Scientist: The target is an ABC transporter substrate-binding protein from Pseudomonadota.
Target sequence: MNIFKKLILGAALTLGSGACLAADVTLRYNQWFPSQHWSQKDGLYKYFEEIEKVTEGRVKVRPSAKPLAPPTKNYQAVLSGIADIAWGPHGYTPGAFLLTEMVEFPFLTYDAGISSKAYWRTYKKFFEPTGMQDGVITLAMHVTSGGNIHMRTEDISTPDDFYGKKMRVQTSVLGNALQSLGAVPISGSLSELREFLSRGIIDGTMLSDELLYGFKVNKYVNKVTQIPGGIYTNSAFIIMNKQKWERISLKDRTAIMEISGEKLSVKMGRLWHENDIDARAKLIESLGDDYQVASESLIKAIDTSFEEGRTRWFEKAKEQGINGEQALDYYKKLVINLDSKL
Starting binder: MFFIFKSASDLRDFLLNNKDELKEYVAELEELLDKGEFEKAIDKYFKFLEMLYSPDSGLSEEEKEKLQDKLFDVYEKVYYKVYFGFDFFFFF

In silico complex, binder last:
Amino acid sequence: MNIFKKLILGAALTLGSGACLAADVTLRYNQWFPSQHWSQKDGLYKYFEEIEKVTEGRVKVRPSAKPLAPPTKNYQAVLSGIADIAWGPHGYTPGAFLLTEMVEFPFLTYDAGISSKAYWRTYKKFFEPTGMQDGVITLAMHVTSGGNIHMRTEDISTPDDFYGKKMRVQTSVLGNALQSLGAVPISGSLSELREFLSRGIIDGTMLSDELLYGFKVNKYVNKVTQIPGGIYTNSAFIIMNKQKWERISLKDRTAIMEISGEKLSVKMGRLWHENDIDARAKLIESLGDDYQVASESLIKAIDTSFEEGRTRWFEKAKEQGINGEQALDYYKKLVINLDSKL
Amino acid sequence: MFFIFKSASDLRDFLLNNKDELKEYVAELEELLDKGEFEKAIDKYFKFLEMLYSPDSGLSEEEKEKLQDKLFDVYEKVYYKVYFGFDFFFFF
Repeated sequence: MNIFKKLILGAALTLGSGACLAADVTLRYNQWFPSQHWSQKDGLYKYFEEIEKVTEGRVKVRPSAKPLAPPTKNYQAVLSGIADIAWGPHGYTPGAFLLTEMVEFPFLTYDAGISSKAYWRTYKKFFEPTGMQDGVITLAMHVTSGGNIHMRTEDISTPDDFYGKKMRVQTSVLGNALQSLGAVPISGSLSELREFLSRGIIDGTMLSDELLYGFKVNKYVNKVTQIPGGIYTNSAFIIMNKQKWERISLKDRTAIMEISGEKLSVKMGRLWHENDIDARAKLIESLGDDYQVASESLIKAIDTSFEEGRTRWFEKAKEQGINGEQALDYYKKLVINLDSKL
Repeated sequence: MFFIFKSASDLRDFLLNNKDELKEYVAELEELLDKGEFEKAIDKYFKFLEMLYSPDSGLSEEEKEKLQDKLFDVYEKVYYKVYFGFDFFFFF
């Protein structure tokens, strides 16, 4: 028996399967969010397929079978290599991304696709130069759907309707604004909403229409006041580990960035917008006249209630070395100009 | 807290070889959750992940991933308590 022939055959058997499975770089995505949610299946996973395509199989992204890290540790996990890619809200890392609060102000998110396009451009011009995310590679900066006022039983039609209303809020800025309108802000998570609404612990919540259905609390909401441009939104990142990025060839990094940045930010924002308008259509059908658009007087009162929060943000922007008024004006003008096209 | 490791090698041995001590670690996490100390429970778990991924761990990439999966399997026994007590969807 030829020993040399056995060694060659053994090597061929070992390499046959391994060669077909080998990407040059495999990236682990932190699957902390439900994998069956449309933001994953129709957003992130489609983007990962595009990465593999444009790199001709040299770069693959694999969603983890189990969470690699808690979502409140997404940024830190990507920074340290515990995860290679993560998606999540900036607000999950309190105090780390103060500049991103700008896009979460009211009346800025009429269409999350348009606002995400404006957001990427504003990020590149004003925020990226401050180094706020220099520890990682930023693949996208997007917004989610604009929040509306969802009431258990009573309308919010005028500013005075807020007086004494117990309202679930997500942030201290939103809570301070509602308190200035005479409401009683209640801090609470999405998982608490069903209990709070069903038991009458709260009178209403600030939430996007699509999240209302996603968390199955729509049956407890009988009055909706739509806030054009939203009373808030969420800022979100898609980020990648810097060391793993540096292991990718320049050719493949260039190809990835051509499908990332503004394009990916817009794709994610449009996906959130499309699901929001679908949820809104269901709410309008079921609620009829109980689904209303905020009056000009209500919008003005809400806008005034956020003036302190914006002033504090302008001060924080100045401390970070940027002109916050100029950045916000740039963002607003982009949203308006992009919305008027097509 | 009862479980402190000086090296990634000690953490590896704990995760792979110490079934009774793993039960004690789970009980420690459950005690934190019963006290409403959800952030401490999250930080304790994440500190072990950081140790595995430290530049001086001496672990291969394959070993890090296997131990990370094992660490999550230990954490998963309290997962629903952490999930409900520390709502990952708070800012939405």
Structures and binding outcomes here are all computed, so however plausible they look, none has been measured. The first mutant carries one change in the binder's helix 3, F46T. What does F46 do in the baseline, and what follows from the change?

Colleague: F46 lies against the target's K73, Q76, A77 and I82. The mutant comes out far behind in the prediction, so the baseline stays. With T46 the model no longer settles on a way for the binder to sit. Threonine is smaller and more polar than phenylalanine, so it probably covers this patch poorly.

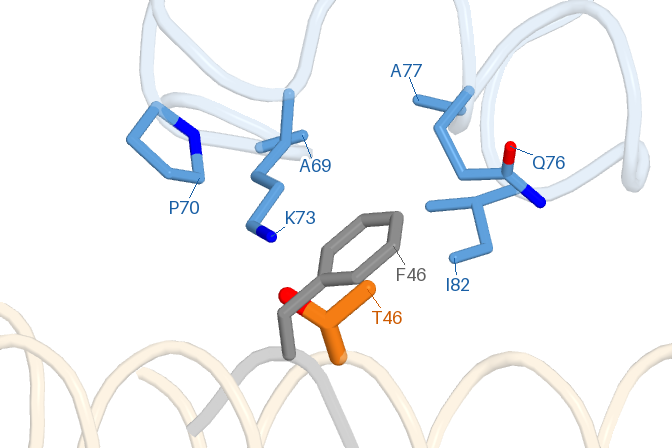
Close-up of F46T, with the old side chain gray, the new one orange and the target's A69, P70, K73, Q76, A77 and I82 blue. Throughout, dashed lines are the polar contacts of just the one model drawn; the text counts only contacts that most of the models share.

Scientist: Next, three changes together: E50K and Y53H in helix 3, and F90I in the C-terminal loop.

Colleague: In the baseline, E50 only grazes the target's I82. Y53 hydrogen-bonds to the target's R28 and rests on G81 and I82, while F90 sits against G188 and S189 and makes a backbone hydrogen bond to R168. This mutant comes out behind, and the baseline is kept. The whole pose moves: H53 keeps I82 but loses R28, I90 has only a slight contact with R194, and K50 does no more than E50 did. The weaker contacts at 53 and 90 may both contribute, but the trio can't say which change matters.

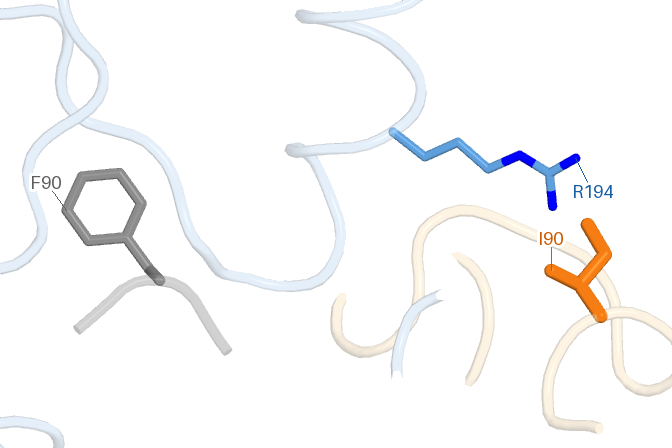
Close-up of F90I, the old binder laid onto the new pose, with the target's R194.

Scientist: Take position 53 alone, then: Y53E. The tyrosine has that hydrogen bond to R28 and its contacts with G81 and I82.

Colleague: The prediction puts this one far behind, and no dependable pose comes back. The baseline is unchanged. An acid might be expected to suit the positive R28, but glutamate also brings charge to the greasy I82 and gives up the aromatic ring, which is the likelier problem.

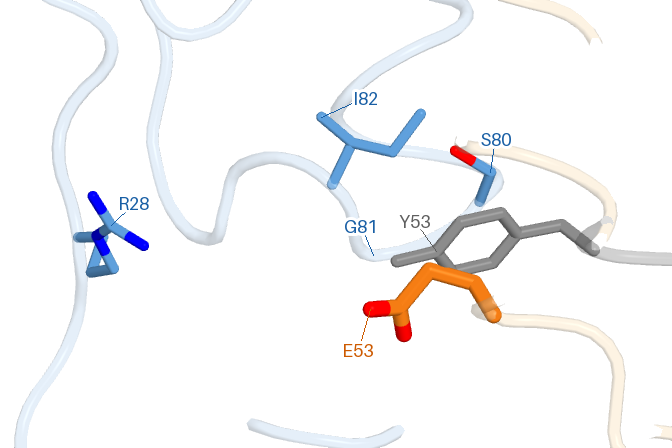
Close-up of Y53E, with the target's R28, S80, G81 and I82.

Scientist: Now helix 4, with F72A. What does F72 cover?

Colleague: It covers the target's K66 and P67. Cut back to alanine, the mutant comes out behind, so F72 remains. A72 just brushes K66. Nearby, the binder's Y75 picks up P67 and P70, and E76 picks up K66, but Q68 loses its hydrogen bond to the backbone of the target's L68. Alanine is probably too small to replace the ring, and the new neighbors don't make up for it.

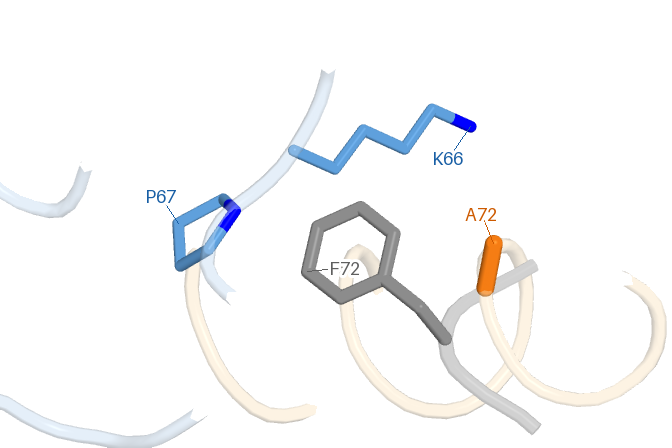
Close-up of F72A, with the target's K66 and P67.

Scientist: Back to position 46, this time with a greasy replacement: F46L. The phenylalanine still has K73, Q76, A77 and I82 beneath it.

Colleague: Again far behind, again without a trustworthy pose, and the baseline holds. Leucine is nonpolar, so greasiness alone doesn't seem to be enough here. The size or the flat ring of phenylalanine likely matters too.

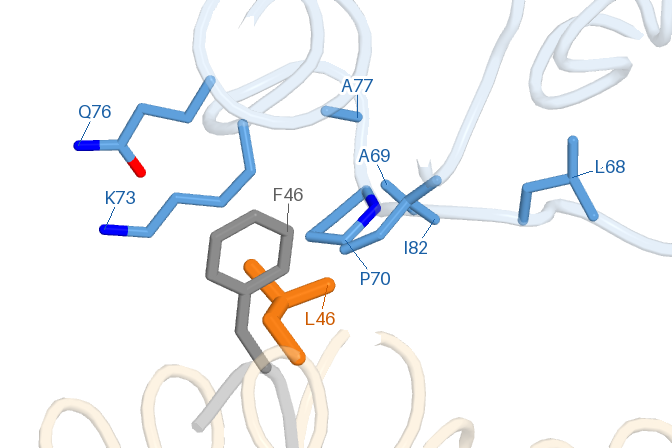
Close-up of F46L, with the target's L68, A69, P70, K73, Q76, A77 and I82.

Scientist: F86E is in the loop after helix 4. Does F86 touch the target?

Colleague: Not steadily, and neither does E86. Even so, the mutant comes out ahead in the prediction and becomes the new baseline. Elsewhere, the binder's L49 now reaches the target's A69, and Y83 rests on T72 and hydrogen-bonds to it, while F92 loses L211. Glutamate may simply suit a spot that doesn't bury its side chain against the target, but the contacts don't establish why it helps.

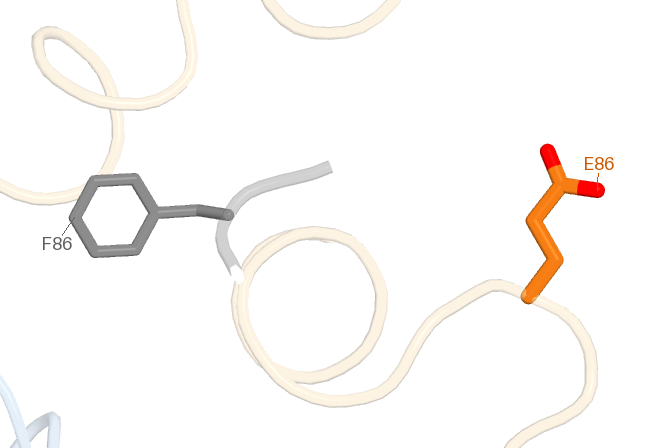
Close-up of F86E, the old binder laid onto the new pose, with no target residue near enough to be drawn.

Scientist: With E86 in place, the next change is V26I, in helix 2.

Colleague: V26 has no steady contact with the target, and I26 has none either. Yet this mutant falls far behind, and the E86 baseline stands. The losses are at a distance: L49 lets go of A69, and Q68 loses both its contact with the target's L68 and its hydrogen bond to the backbone of I82. The extra bulk may disturb how the binder's own helices fit together, though the contacts can't confirm it.

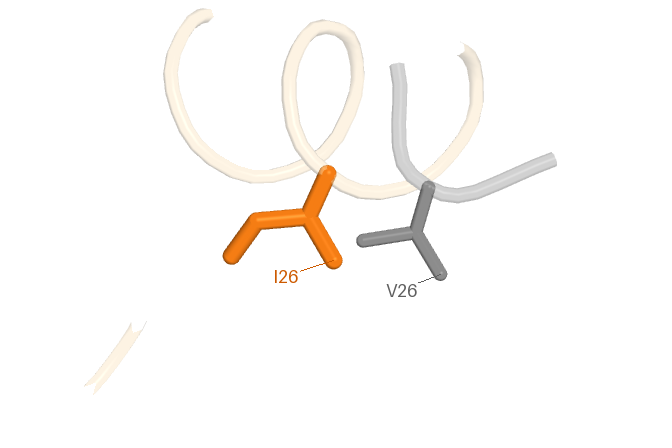
Close-up of V26I, the old binder laid onto the new pose, with no target residue near enough to be drawn.

Scientist: Then Y79L, toward the end of helix 4. What does the tyrosine hold?

Colleague: Y79 lies on the target's P67 and P71. The leucine mutant comes out behind, so tyrosine is kept. L79 manages only a light contact with P70, and L49 loses A69, although F84 gains W32. Leucine lacks the aromatic ring, which is probably a better match for prolines.

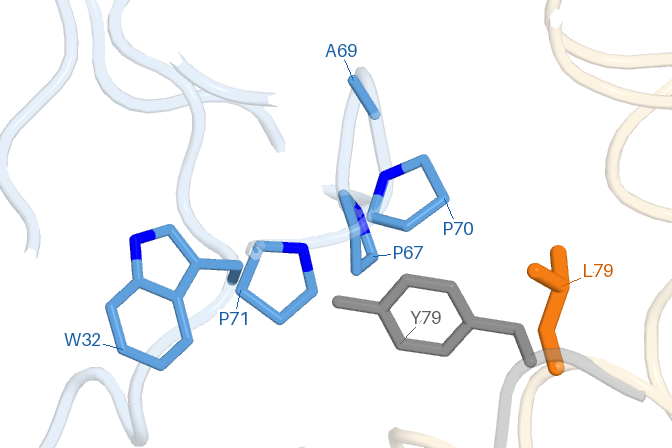
Close-up of Y79L, with the target's W32, P67, A69, P70 and P71.

Scientist: F90K puts a charge in the C-terminal loop. Where is F90 in this baseline?

Colleague: Against the target's P34. The change comes out level with the baseline, so it isn't carried forward. K90 has no lasting contact, which suggests that the contact with P34 adds little to the predicted binding.

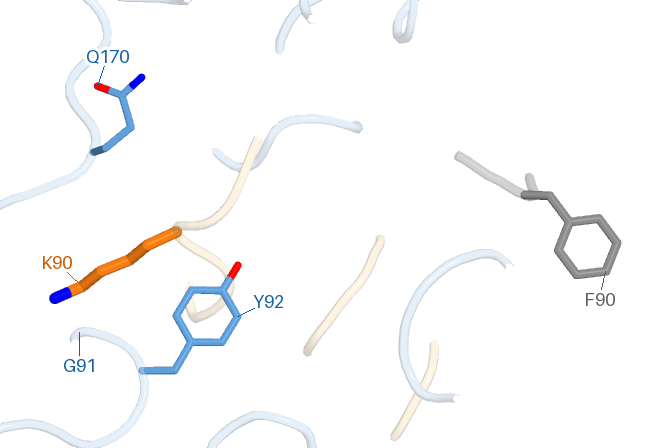
Close-up of F90K, the old binder laid onto the new pose, with the target's G91, Y92 and Q170.

Scientist: Three changes at once now: E50L and Y53F in helix 3, and F88Y in the C-terminal loop.

Colleague: E50 is still at the edge of I82, Y53 has its hydrogen bond to R28 and its contacts with G81 and I82, and F88 has no steady contact. Together the changes come out ahead, and all three join E86 in the new baseline. L50 and F53 both rest on I82, the hydrogen bond from position 53 to R28 is gone, and F84 gains W32. Y88 still touches nothing steadily. More nonpolar surface around I82 likely helps, but no single change can be credited.

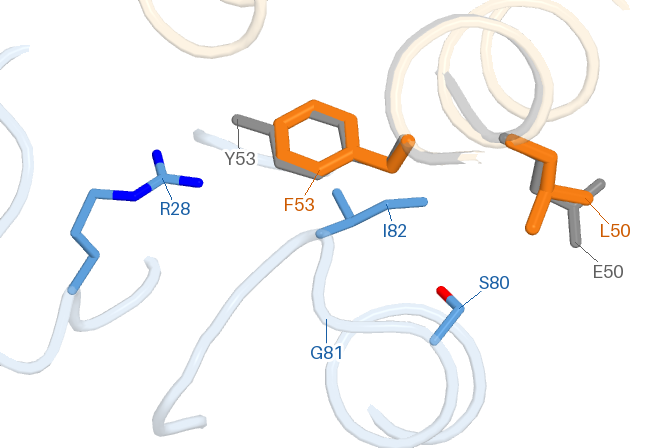
Close-up of Y53F and E50L, with the target's R28, S80, G81 and I82.

Scientist: L49 is in helix 3 as well. What happens with L49R?

Colleague: L49 sits on the target's A69 and I82, both nonpolar. Arginine there lands far behind, with no pose the model can stand by, and the baseline is retained. A long, charged side chain is probably a poor match for that greasy pair.

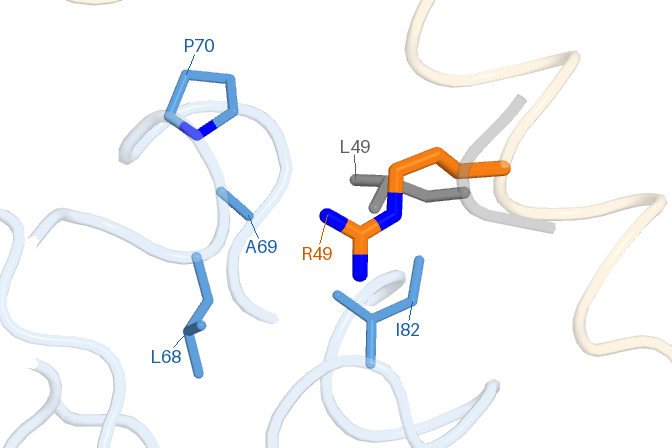
Close-up of L49R, with the target's L68, A69, P70 and I82.

Scientist: And a polar but uncharged residue at the same place, alongside two others: L49Q, F53Y and Y79F?

Colleague: Besides L49 on A69 and I82, the baseline has F53 on I82, and Y79 on W32, P67 and P71 with a hydrogen bond to the backbone of W32. This mutant is far behind, so none of the three is adopted. The pose shifts. Q49 keeps I82 and hydrogen-bonds to the backbone of L68, Y53 meets G81 and I82, and F79 has no steady contact. The binder's E65 and Q68 both lose R28, while I42 gains K73. Phenylalanine can't make the hydrogen bond that tyrosine's hydroxyl allows, which may hurt at 79, but the changes aren't separated.

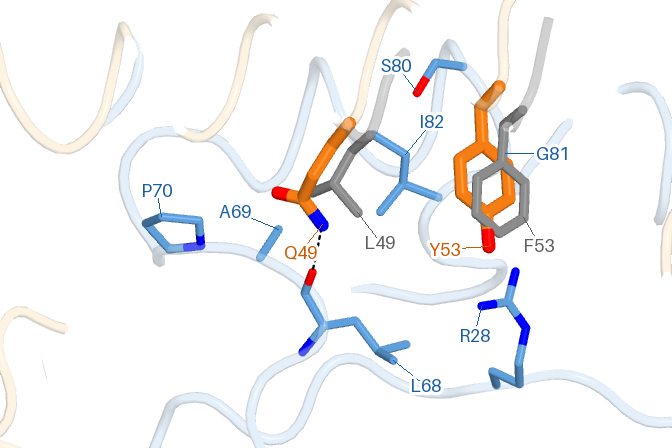
Close-up of L49Q and F53Y, with the target's R28, L68, A69, P70, S80, G81 and I82.

Scientist: The next trio is L59F in a loop, Y75F in helix 4 and F89L in the C-terminal loop.

Colleague: Little of the interface rests on these residues. L59 and Y75 have no steady contact, and F89 only skims L190, F215 and K216. The trio nevertheless comes out far behind, leaving the baseline in place. The pose shifts, F75 finds only a faint contact with P70, and F59 and L89 find nothing steady. These contacts don't explain so large a drop, nor which change causes it.

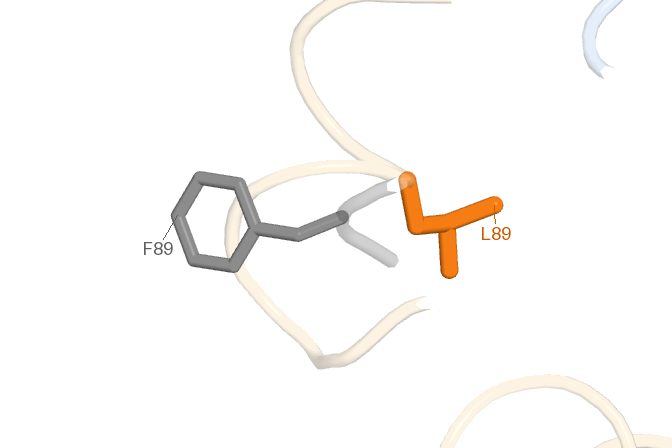
Close-up of F89L, the old binder laid onto the new pose, with no target residue near enough to be drawn.

Scientist: Then D34K in helix 2, L49M in helix 3 and E86F, which restores the starting residue at 86.

Colleague: D34 is clear of the target, L49 holds A69 and I82, and E86 has a slight contact with S191. Far behind once more, and the baseline keeps all three of its residues. M49 retains I82 but not A69, F86 does no more than graze S191, and K34 touches nothing. Y79 also loses its hydrogen bond to W32, and D69 loses K66. Methionine's more flexible chain may fit less well than leucine, but the other two changes could be just as responsible.

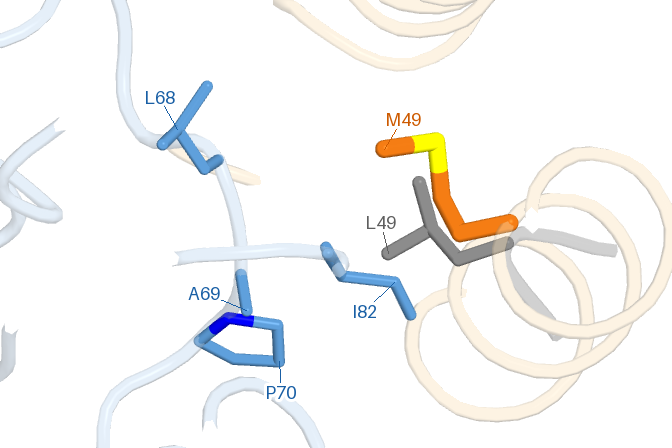
Close-up of L49M, with the target's L68, A69, P70 and I82.

Scientist: L49K, F53L and F72Q change three contact residues together.

Colleague: They do: L49 on A69 and I82, F53 on I82, and F72 on K66 and P67. The result is far behind, with no reliable pose, and the baseline is untouched. Two nonpolar contacts become charged or polar and two aromatic rings disappear, which probably weakens the interface at several points, though the shares can't be divided.

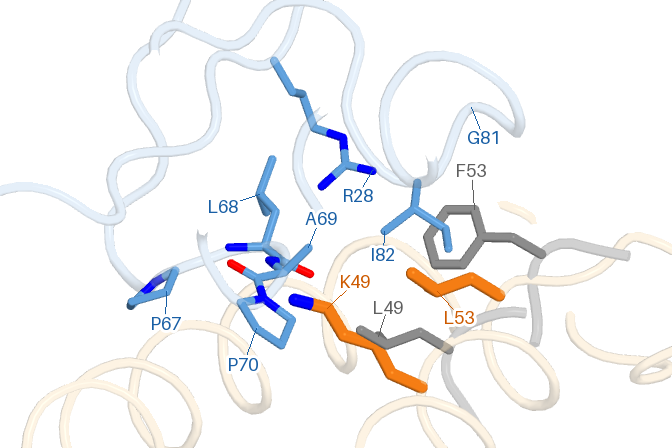
Close-up of L49K and F53L, the mutant laid onto the earlier design's pose, with the target's R28, P67, L68, A69, P70, G81 and I82.

Scientist: And F91H, in the C-terminal loop?

Colleague: F91 makes only light contacts with Y92, R168, L190 and F215. The mutant comes out about even, so F91 stays. H91 rests on F215. Histidine is aromatic too, which may be why so little changes.

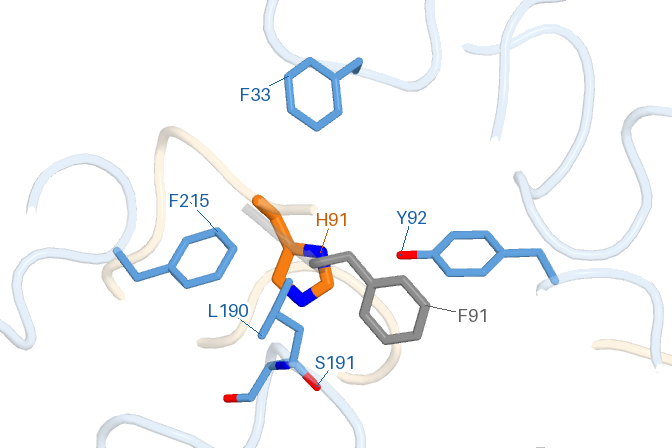
Close-up of F91H, the old binder laid onto the new pose, with the target's F33, Y92, L190, S191 and F215.

Scientist: Which design is the overall best?

Colleague: The one with F86E, E50L, Y53F and F88Y, predicted to be far ahead of the start, with a confident interface.
Best design: MFFIFKSASDLRDFLLNNKDELKEYVAELEELLDKGEFEKAIDKYFKFLLMLFSPDSGLSEEEKEKLQDKLFDVYEKVYYKVYFGEDYFFFF

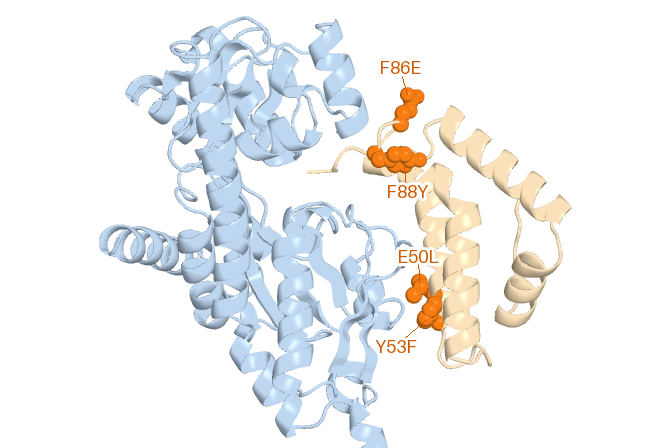
The whole final complex, target pale blue and binder pale orange, with the side chains that differ from the start as orange spheres.

Scientist: So what does this target want from a binder?

Colleague: The predictions favor a greasy, ring-rich face on helices 3 and 4, set against the target's 66–73 loop and I82. Position 46 wants phenylalanine, since threonine and leucine each fail alone. Position 49 favors leucine: arginine fails alone, and glutamine, methionine and lysine all sit in losing combinations. At 53 an aromatic ring looks best. Glutamate fails alone, and phenylalanine is in the best design, though its own share is unproven, as is that of L50.

On helix 4, keep a large aromatic at 72, where alanine falls behind, and tyrosine at 79, where leucine does. Glutamate at 86 is favored over phenylalanine, for reasons the contacts don't show. Single changes at 90 and 91 make little difference, so the loop's end seems more forgiving there.

Some contacts are never tested by a change of their own, so keeping them is only prudent: D43 with K73, E65 with R28 and R62, D73 with K66, Q68 with R28 and the L68 and I82 backbone, and F92 among W87, P89, N234 and W272.

What to avoid is charge at 49, an acid at 53, and shrinking the rings at 46 or 72. V26 is a caution too: a residue away from the target can still matter.